Designing an antibody against an AraC/XylS-type domain

The target, an HTH araC/xylS-type domain-containing protein from Prauserella muralis: MSAMIGKDCGQPAVVLRAVRLMERDPRLGTEKLNALLREAGVGRAVFDDEFALYVGMAPYEYLRVLRLSQVHAELAAARPERTRPEAVARRWGFRYGTAFVRWYSQQFAELPAQTLRG

The starting binder, an antibody Fv: VH: EVQLVESGGGLVQPGRSLRLSCAASGFTFFFYSMHWVRQVPGKGLEWVSGITHISDEIGYVKSVKGRFTISRDNAKNSLYLQMNSLRAEDTALYYCVKLNKLLGSPPTGLSWGQGTLVTVSS VL: DIQMTQSPSTLSASVGDRVTITCRASQSIGNNLAWYQQKPGKAPKFLIYKASRLRRGTPSRFSGSGDGTEFSLTISSLQPDDFATYYCLELSDVAFTFGQGTKVEIK

Structure prediction before any mutation:
Amino acid sequence: MSAMIGKDCGQPAVVLRAVRLMERDPRLGTEKLNALLREAGVGRAVFDDEFALYVGMAPYEYLRVLRLSQVHAELAAARPERTRPEAVARRWGFRYGTAFVRWYSQQFAELPAQTLRG
Amino acid sequence: EVQLVESGGGLVQPGRSLRLSCAASGFTFFFYSMHWVRQVPGKGLEWVSGITHISDEIGYVKSVKGRFTISRDNAKNSLYLQMNSLRAEDTALYYCVKLNKLLGSPPTGLSWGQGTLVTVSS
Amino acid sequence: DIQMTQSPSTLSASVGDRVTITCRASQSIGNNLAWYQQKPGKAPKFLIYKASRLRRGTPSRFSGSGDGTEFSLTISSLQPDDFATYYCLELSDVAFTFGQGTKVEIK
Repeated sequence: MSAMIGKDCGQPAVVLRAVRLMERDPRLGTEKLNALLREAGVGRAVFDDEFALYVGMAPYEYLRVLRLSQVHAELAAARPERTRPEAVARRWGFRYGTAFVRWYSQQFAELPAQTLRG
Repeated sequence: EVQLVESGGGLVQPGRSLRLSCAASGFTFFFYSMHWVRQVPGKGLEWVSGITHISDEIGYVKSVKGRFTISRDNAKNSLYLQMNSLRAEDTALYYCVKLNKLLGSPPTGLSWGQGTLVTVSS
Repeated sequence: DIQMTQSPSTLSASVGDRVTITCRASQSIGNNLAWYQQKPGKAPKFLIYKASRLRRGTPSRFSGSGDGTEFSLTISSLQPDDFATYYCLELSDVAFTFGQGTKVEIK
């Protein structure tokens, strides 16, 4: 019952390679991702569909989750008196506002300031 | 709400095989390493096997290496344990377990299913 | 391989007693240690993580301490609901290590 488009009847190898690349570089740009897809011979539309099915979200959403994880790791390791959550968030490409705080708290069940307080 | 539902347990003779399944819901399955933990009634807990989110690292307790295979299907939000060459000592309640560890963070606990009973007996 | 050793294996106590259970790791695990409670026929209930942080819903009579290789769980005033088996454990993405358990019984 496999509807084989291209090949794979098991794990989607290109999705796993992309996930590993993203995890090593949470600020991964479109150019590097497209280079991976060209190397693998996979079209972007097919990749996006397989990625969403396998990961449960779009590639850009996963990269956001990874960048949020970096913010959390920095805040958890930081000294509260030397660290502003806003600056850490900005380093990982976020504007510190309502959307960021919502994404952060949805992922970690706490606010950025709570993570810093430790 | 996190739900983990195990199935596939039963009574089997030594040397036979069983395949356990765990259906996950209420969380993004891909994010989490998944594990099997077993318990003989009245005895301690024993970790059996674990698998990372992309299946690139897998661990087994020594007594099951070569006989059991853990796998996951992220598209189906499912965890599996193929158990071959079963022995009487494998008799236990088998739990599907989610490690509550977010990317880049330390673990904050475990989420457990209700378990599926495997009995290996002549 | 990390080994986790709990003591005592069994502990008899009365309601109101202060109870302390210890856990020793064979090598340093920092504060990466959790405690959970299990009653017969029930799934384990997580009490404490990161050695000393109470999980939401854990009664305040429970406390954890330790870092490195030596850890303890203390119940400040034992209640009837606390008669159970307690496990320490260390967690990673590819393995869990459980202590052998400490059964807390009514005296």

Numbering runs sequentially along each chain. H: and L: mark the binder's heavy and light chains, and unprefixed residues are the target's. All structures and binding effects here are computed, with none measured.

The site is mostly helical. It includes a hydrophobic surface around V19, Y54, V55, M57 and Y62, charged R20 and E23, and a stretch from V65 to A73 near Q107 and F108. The starting design is our first lead.

1. Do H:F30L and H:S55N send predicted binding up, down or nowhere? Far down. In the current lead, H:F30 of CDR-H1 rests against V19, Y54, V55 and Y62, while H:S55 of CDR-H2 only grazes Q11. The variant has no reliable pose. Losing a broad aromatic contact is a plausible cause, but the two changes cannot be separated here.

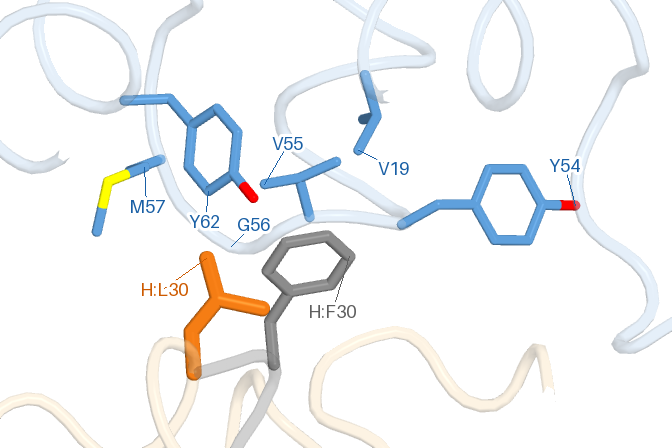
H:F30L near V19, Y54, V55 and Y62, with the old side chain gray, the new one orange and target residues blue. Throughout, dashed lines are the polar contacts of just the one model drawn; the description keeps to bonds found in a majority of the models.

2. Does pairing H:D56Y with H:S105T sacrifice predicted binding strength? Yes, heavily. H:D56 of CDR-H2 forms a salt bridge with R20, and H:S105 of CDR-H3 hydrogen-bonds to H72. Tyrosine replaces the charge with a bulky ring, and threonine adds a methyl beside the hydroxyl. Either might disturb the fit, but no dependable pose emerges to show which.

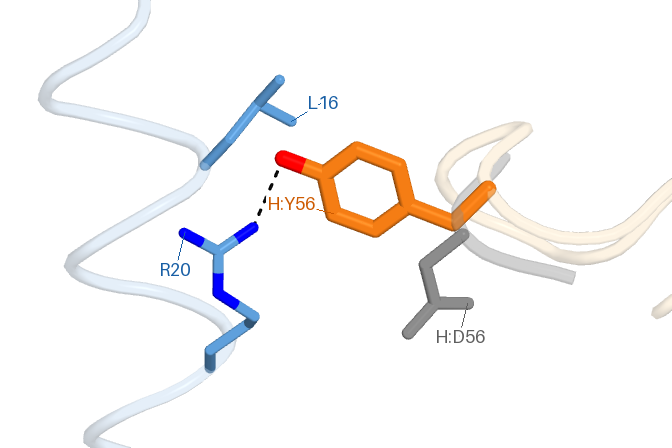
H:D56Y beside target L16 and R20.

3. What is the verdict on H:L103Q? Beneficial, by prediction. This CDR-H3 residue keeps its backbone hydrogen bond to S69 and now also reaches E23, while H:S105 settles against S69. A polar amide probably suits the acidic E23 better than leucine does. This variant becomes the current lead.

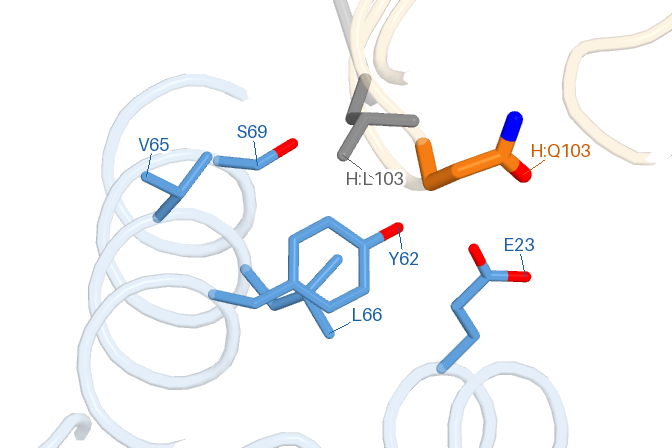
H:L103Q with E23, Y62, V65, L66 and S69.

4. Is a variant with H:F30I, H:I54V, H:S105L and L:R56F predicted to bind worse than the current lead? Yes, far worse. It removes the ring at H:30 and shortens the CDR-H2 side chain lying against L16 and R20. It also loses the groups that hydrogen-bond from H:S105 to H72 and from L:R56, in CDR-L2, to Q114. No convincing pose remains, and no single change can be blamed.

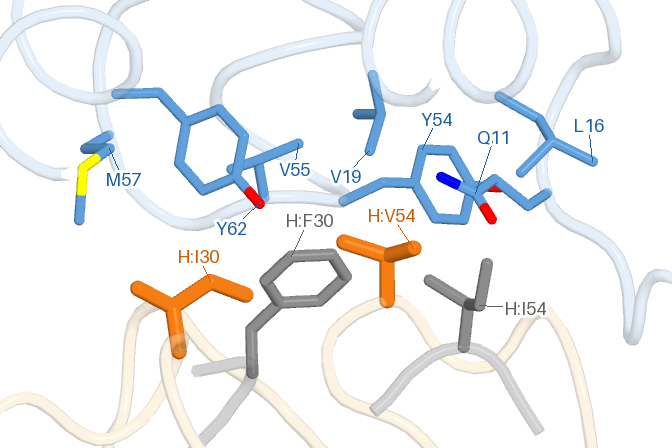
H:F30I and H:I54V near L16, V19, Y54, V55 and Y62.

5. Up, down or flat: where does H:G104P take predicted binding? Down. In CDR-H3, proline presses against S69, Q70 and A73, which glycine only skims, and H:S105 gains hydrogen bonds to the backbone of S69 and A73. However, H:Q103 leaves E23, H:S105 loses its packing against S69, and H:P106 leaves H72. Proline restricts the backbone, and in this setting that seems to cost its neighbours more than it gains.

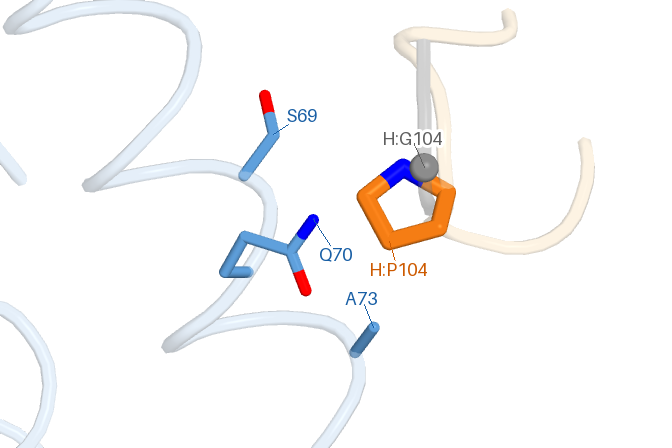
H:G104P beside S69, Q70 and A73.

6. Does H:F30L alone give up predicted strength? Yes, a great deal, and the model finds no trustworthy pose. Leucine is hydrophobic too, but in this arrangement it apparently cannot replace a flat ring spanning V19, Y54, V55 and Y62. This change could be enough to explain the first variant's result.

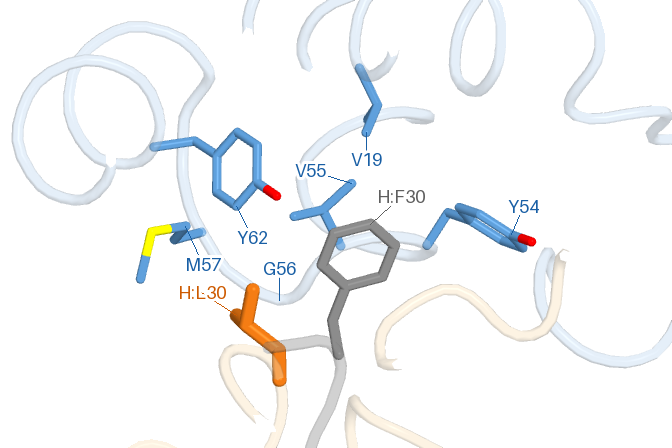
H:F30L with V19, Y54, V55, M57 and Y62.

7. How do H:L102V and L:R53K fare together? The prediction is strongly detrimental. H:L102 of CDR-H3 touches V65, S69, Q107 and F108, whereas the shorter valine reaches only F108. L:R53 of CDR-L2 lies against A76 and G118 and hydrogen-bonds to the A76 backbone, whereas lysine merely brushes G118. Packing from H:S105 to S69 and H:P106 to H72 also disappears. Both changes look conservative, yet both shed contacts.

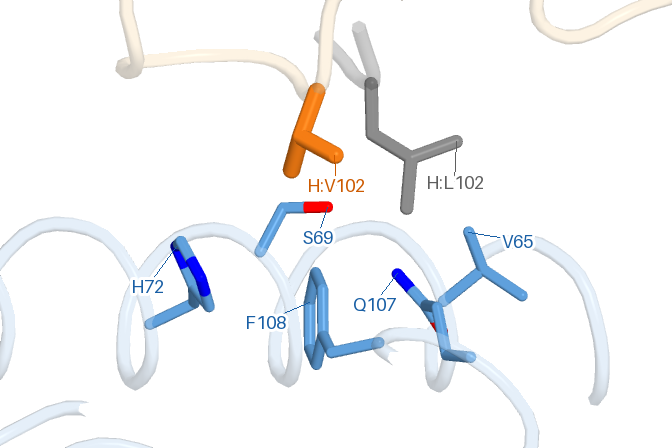
H:L102V with V65, S69, H72, Q107 and F108.

8. Is the L:G30S variant expected to bind worse than the current lead? No, they are comparable. Neither glycine nor serine at this CDR-L1 position keeps a steady hold on the target, so the added hydroxyl probably has little to do. The lead keeps its glycine.

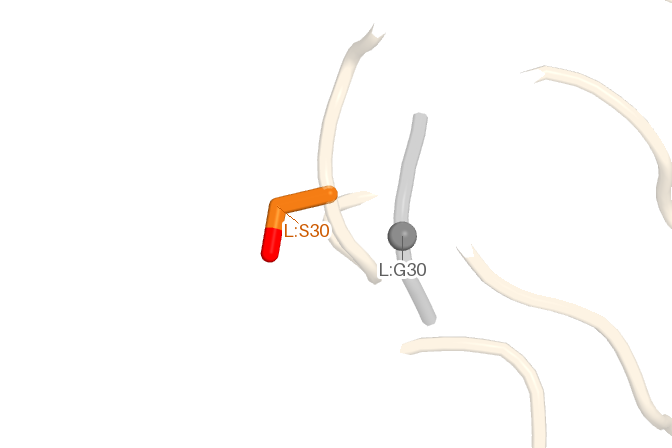
L:G30S, with no target residue near enough to draw.

9. Does predicted binding rise, fall or stay flat with H:T28K and H:F30Y? It falls steeply. In CDR-H1, lysine lies along M57, where threonine only grazes V55 and M57. Tyrosine keeps Y54, V55 and Y62 but loses V19. Its hydroxyl may sit poorly on this hydrophobic surface, though the new charge at H:28 could also contribute.

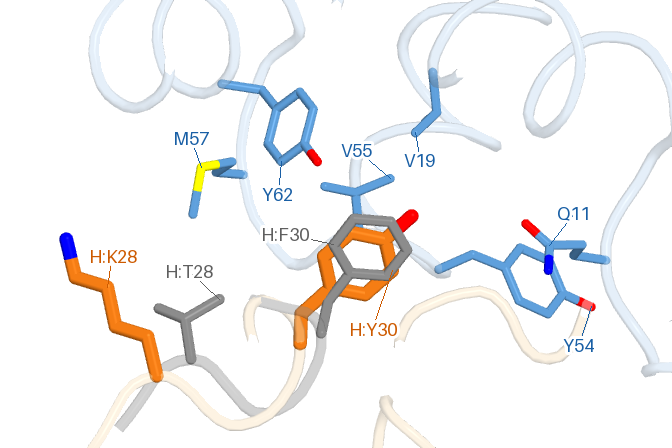
H:F30Y and H:T28K near V19, Y54, V55, M57 and Y62.

10. Do H:F30V, H:I54L, H:G104P and L:F96L together sacrifice predicted strength? No, it improves. The pose shifts, and H:V30 retains only V55 and Y62, while H:L54 keeps L16 and trades R20 for V19 and V55. H:P104 meets Q70 and A73, and position L:96 of CDR-L3 has no steady contact either way. H:T28 gains a hydrogen bond to Q107, H:F31 gains L66 and H:D56 gains L16. Lost are the packing of framework H:A75 against L53, H:Q103 against E23 and H:S105 against S69. Leucine at H:54 may cover surface that the smaller H:30 vacates, which would explain why losing the ring is tolerable here. No change earns the credit alone, and all four enter the current lead, including the proline that was unfavorable by itself.

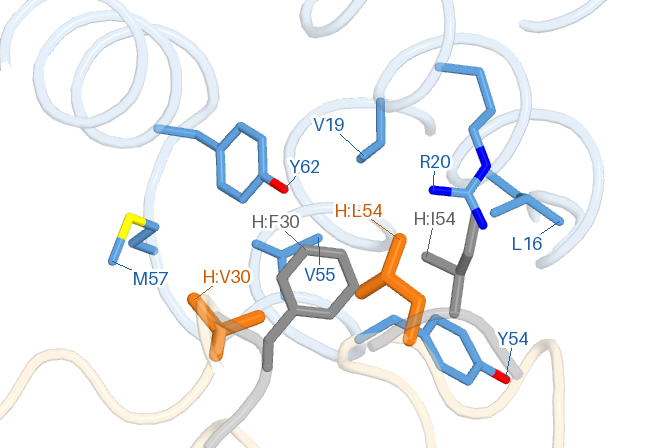
H:I54L and H:F30V near L16, V19, R20, V55 and Y62.

11. And the verdict on H:F31K with H:L54I? Very detrimental to predicted binding. H:F31 of CDR-H1 nestles among M57, Y62, V65 and L66. Lysine keeps only V65 and adds a hydrogen bond to S69, while isoleucine at H:54 holds L16 and V19 but loses V55. As the pose moves, H:T28 exchanges its Q107 bond for contact with V65, and both H:L102 and H:Q103 let go of S69. A charge in a hydrophobic patch is a likely cost, though it is not isolated here.

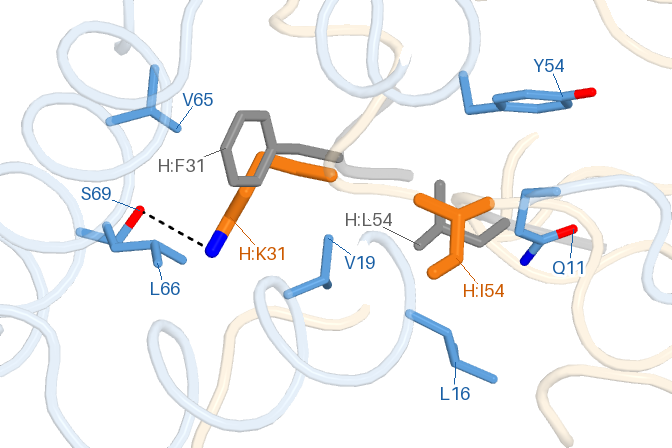
H:L54I and H:F31K near L16, V19, V65, L66 and S69.

12. Is H:F31H predicted to be worse than the current lead? Yes, much worse, with no reliable pose. Histidine keeps a ring, but a smaller and more polar one. That is probably a poor match for the largely nonpolar surface of M57, Y62, V65 and L66.

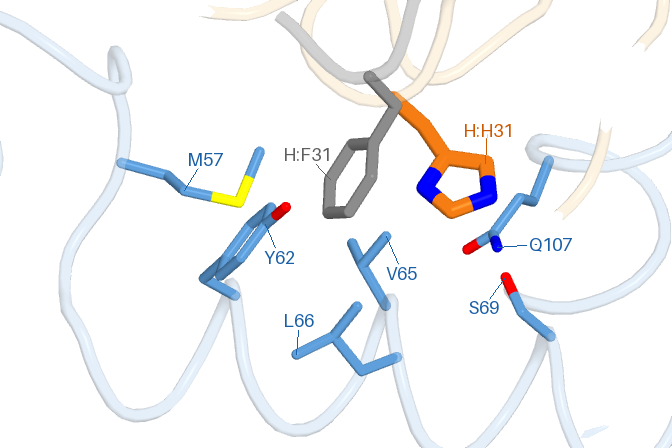
H:F31H with M57, Y62, V65 and L66.

13. Up, down or flat for modelled binding with H:F31W? Sharply down. Tryptophan keeps V65 and L66 and reaches S69, but gives up M57 and Y62. The H:T28 bond to Q107 and the H:D56 contact with L16 also go. Together with lysine and histidine, this suggests that the patch selects for phenylalanine's shape as well as its nonpolar character.

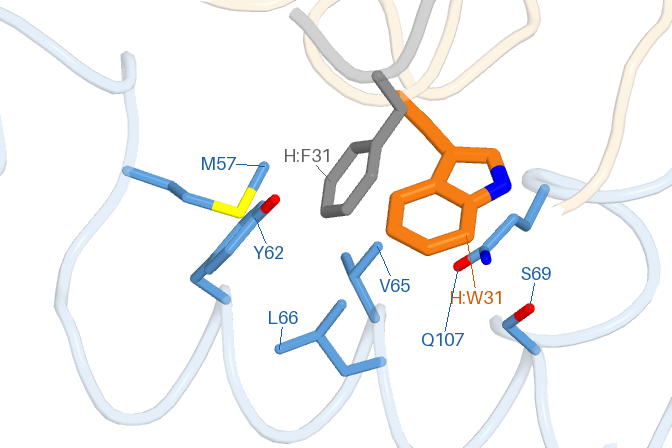
H:F31W with M57, Y62, V65, L66 and S69.

14. Does combining H:D56L and L:L91I cost predicted strength? No, strength improves. Leucine at H:56 gives up the R20 salt bridge and only brushes L16, while position L:91 of CDR-L3 has no steady target contact before or after. The pose shifts, bringing H:T28 against M57 and taking H:L54 off L16. These contacts do not readily explain the gain, but the salt bridge appears dispensable here. Both changes join the current lead.

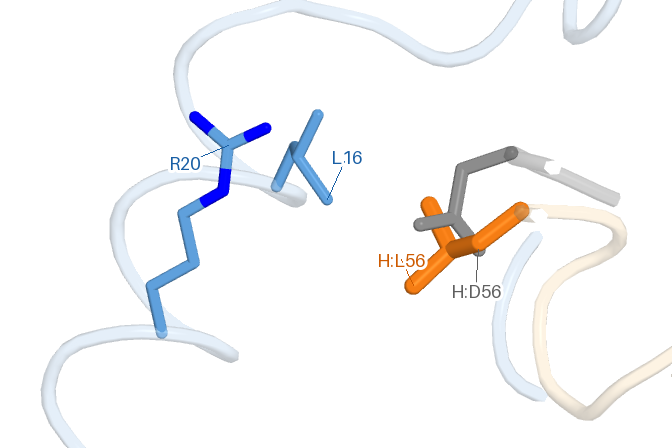
H:D56L beside target L16 and R20.

15. What is the verdict on H:Y32W? Strongly detrimental, by prediction. H:Y32 of CDR-H1 hydrogen-bonds to Q107. Tryptophan lacks the hydroxyl and needs more room, and either difference might explain why no dependable pose is found.

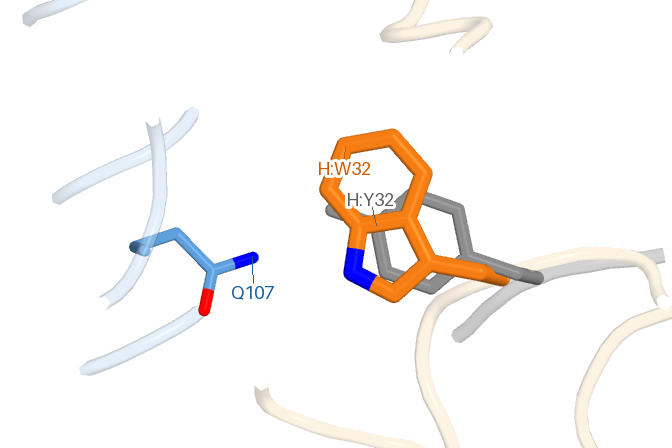
H:Y32W beside Q107.

The best design overall is variant 14, with a confidently modelled interface and far better predicted binding than the start. It carries H:F30V, H:I54L, H:D56L, H:L103Q, H:G104P, L:L91I and L:F96L.

Its sequence: VH: EVQLVESGGGLVQPGRSLRLSCAASGFTFVFYSMHWVRQVPGKGLEWVSGITHLSLEIGYVKSVKGRFTISRDNAKNSLYLQMNSLRAEDTALYYCVKLNKLQPSPPTGLSWGQGTLVTVSS VL: DIQMTQSPSTLSASVGDRVTITCRASQSIGNNLAWYQQKPGKAPKFLIYKASRLRRGTPSRFSGSGDGTEFSLTISSLQPDDFATYYCLEISDVALTFGQGTKVEIK

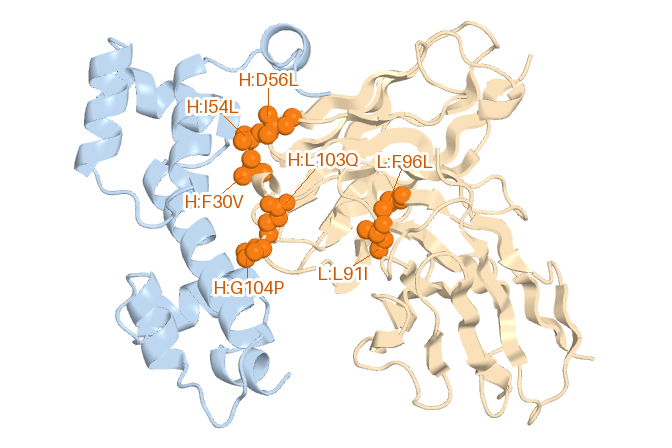
The final complex, with the target pale blue, the binder pale orange and side chains that differ from the start as orange spheres.

What does this target want? The predictions favor nonpolar side chains fitted to its hydrophobic surface: phenylalanine at H:31 against M57, Y62, V65 and L66, with H:V30 and H:L54 sharing the coverage of V19, V55 and Y62. Around these, they favor polar partners, with H:T28 and H:Y32 bonding to Q107, H:H53 to E23 and framework H:N74 to the Y54 backbone. In CDR-H3, they favor leucine at H:102 against S69 and F108, glutamine at H:103 with its backbone bonded to S69, and, in the final pose, proline at H:104 against S69, Q70 and A73.

The predictions discourage charged, polar or oversized replacements at H:31 and tryptophan at H:32. They also argue against shortening H:102 while replacing L:R53, and against making H:F30L or H:G104P in isolation. The smaller residue at H:30 and the proline at H:104 are favored only as part of a set of changes that shifts the pose.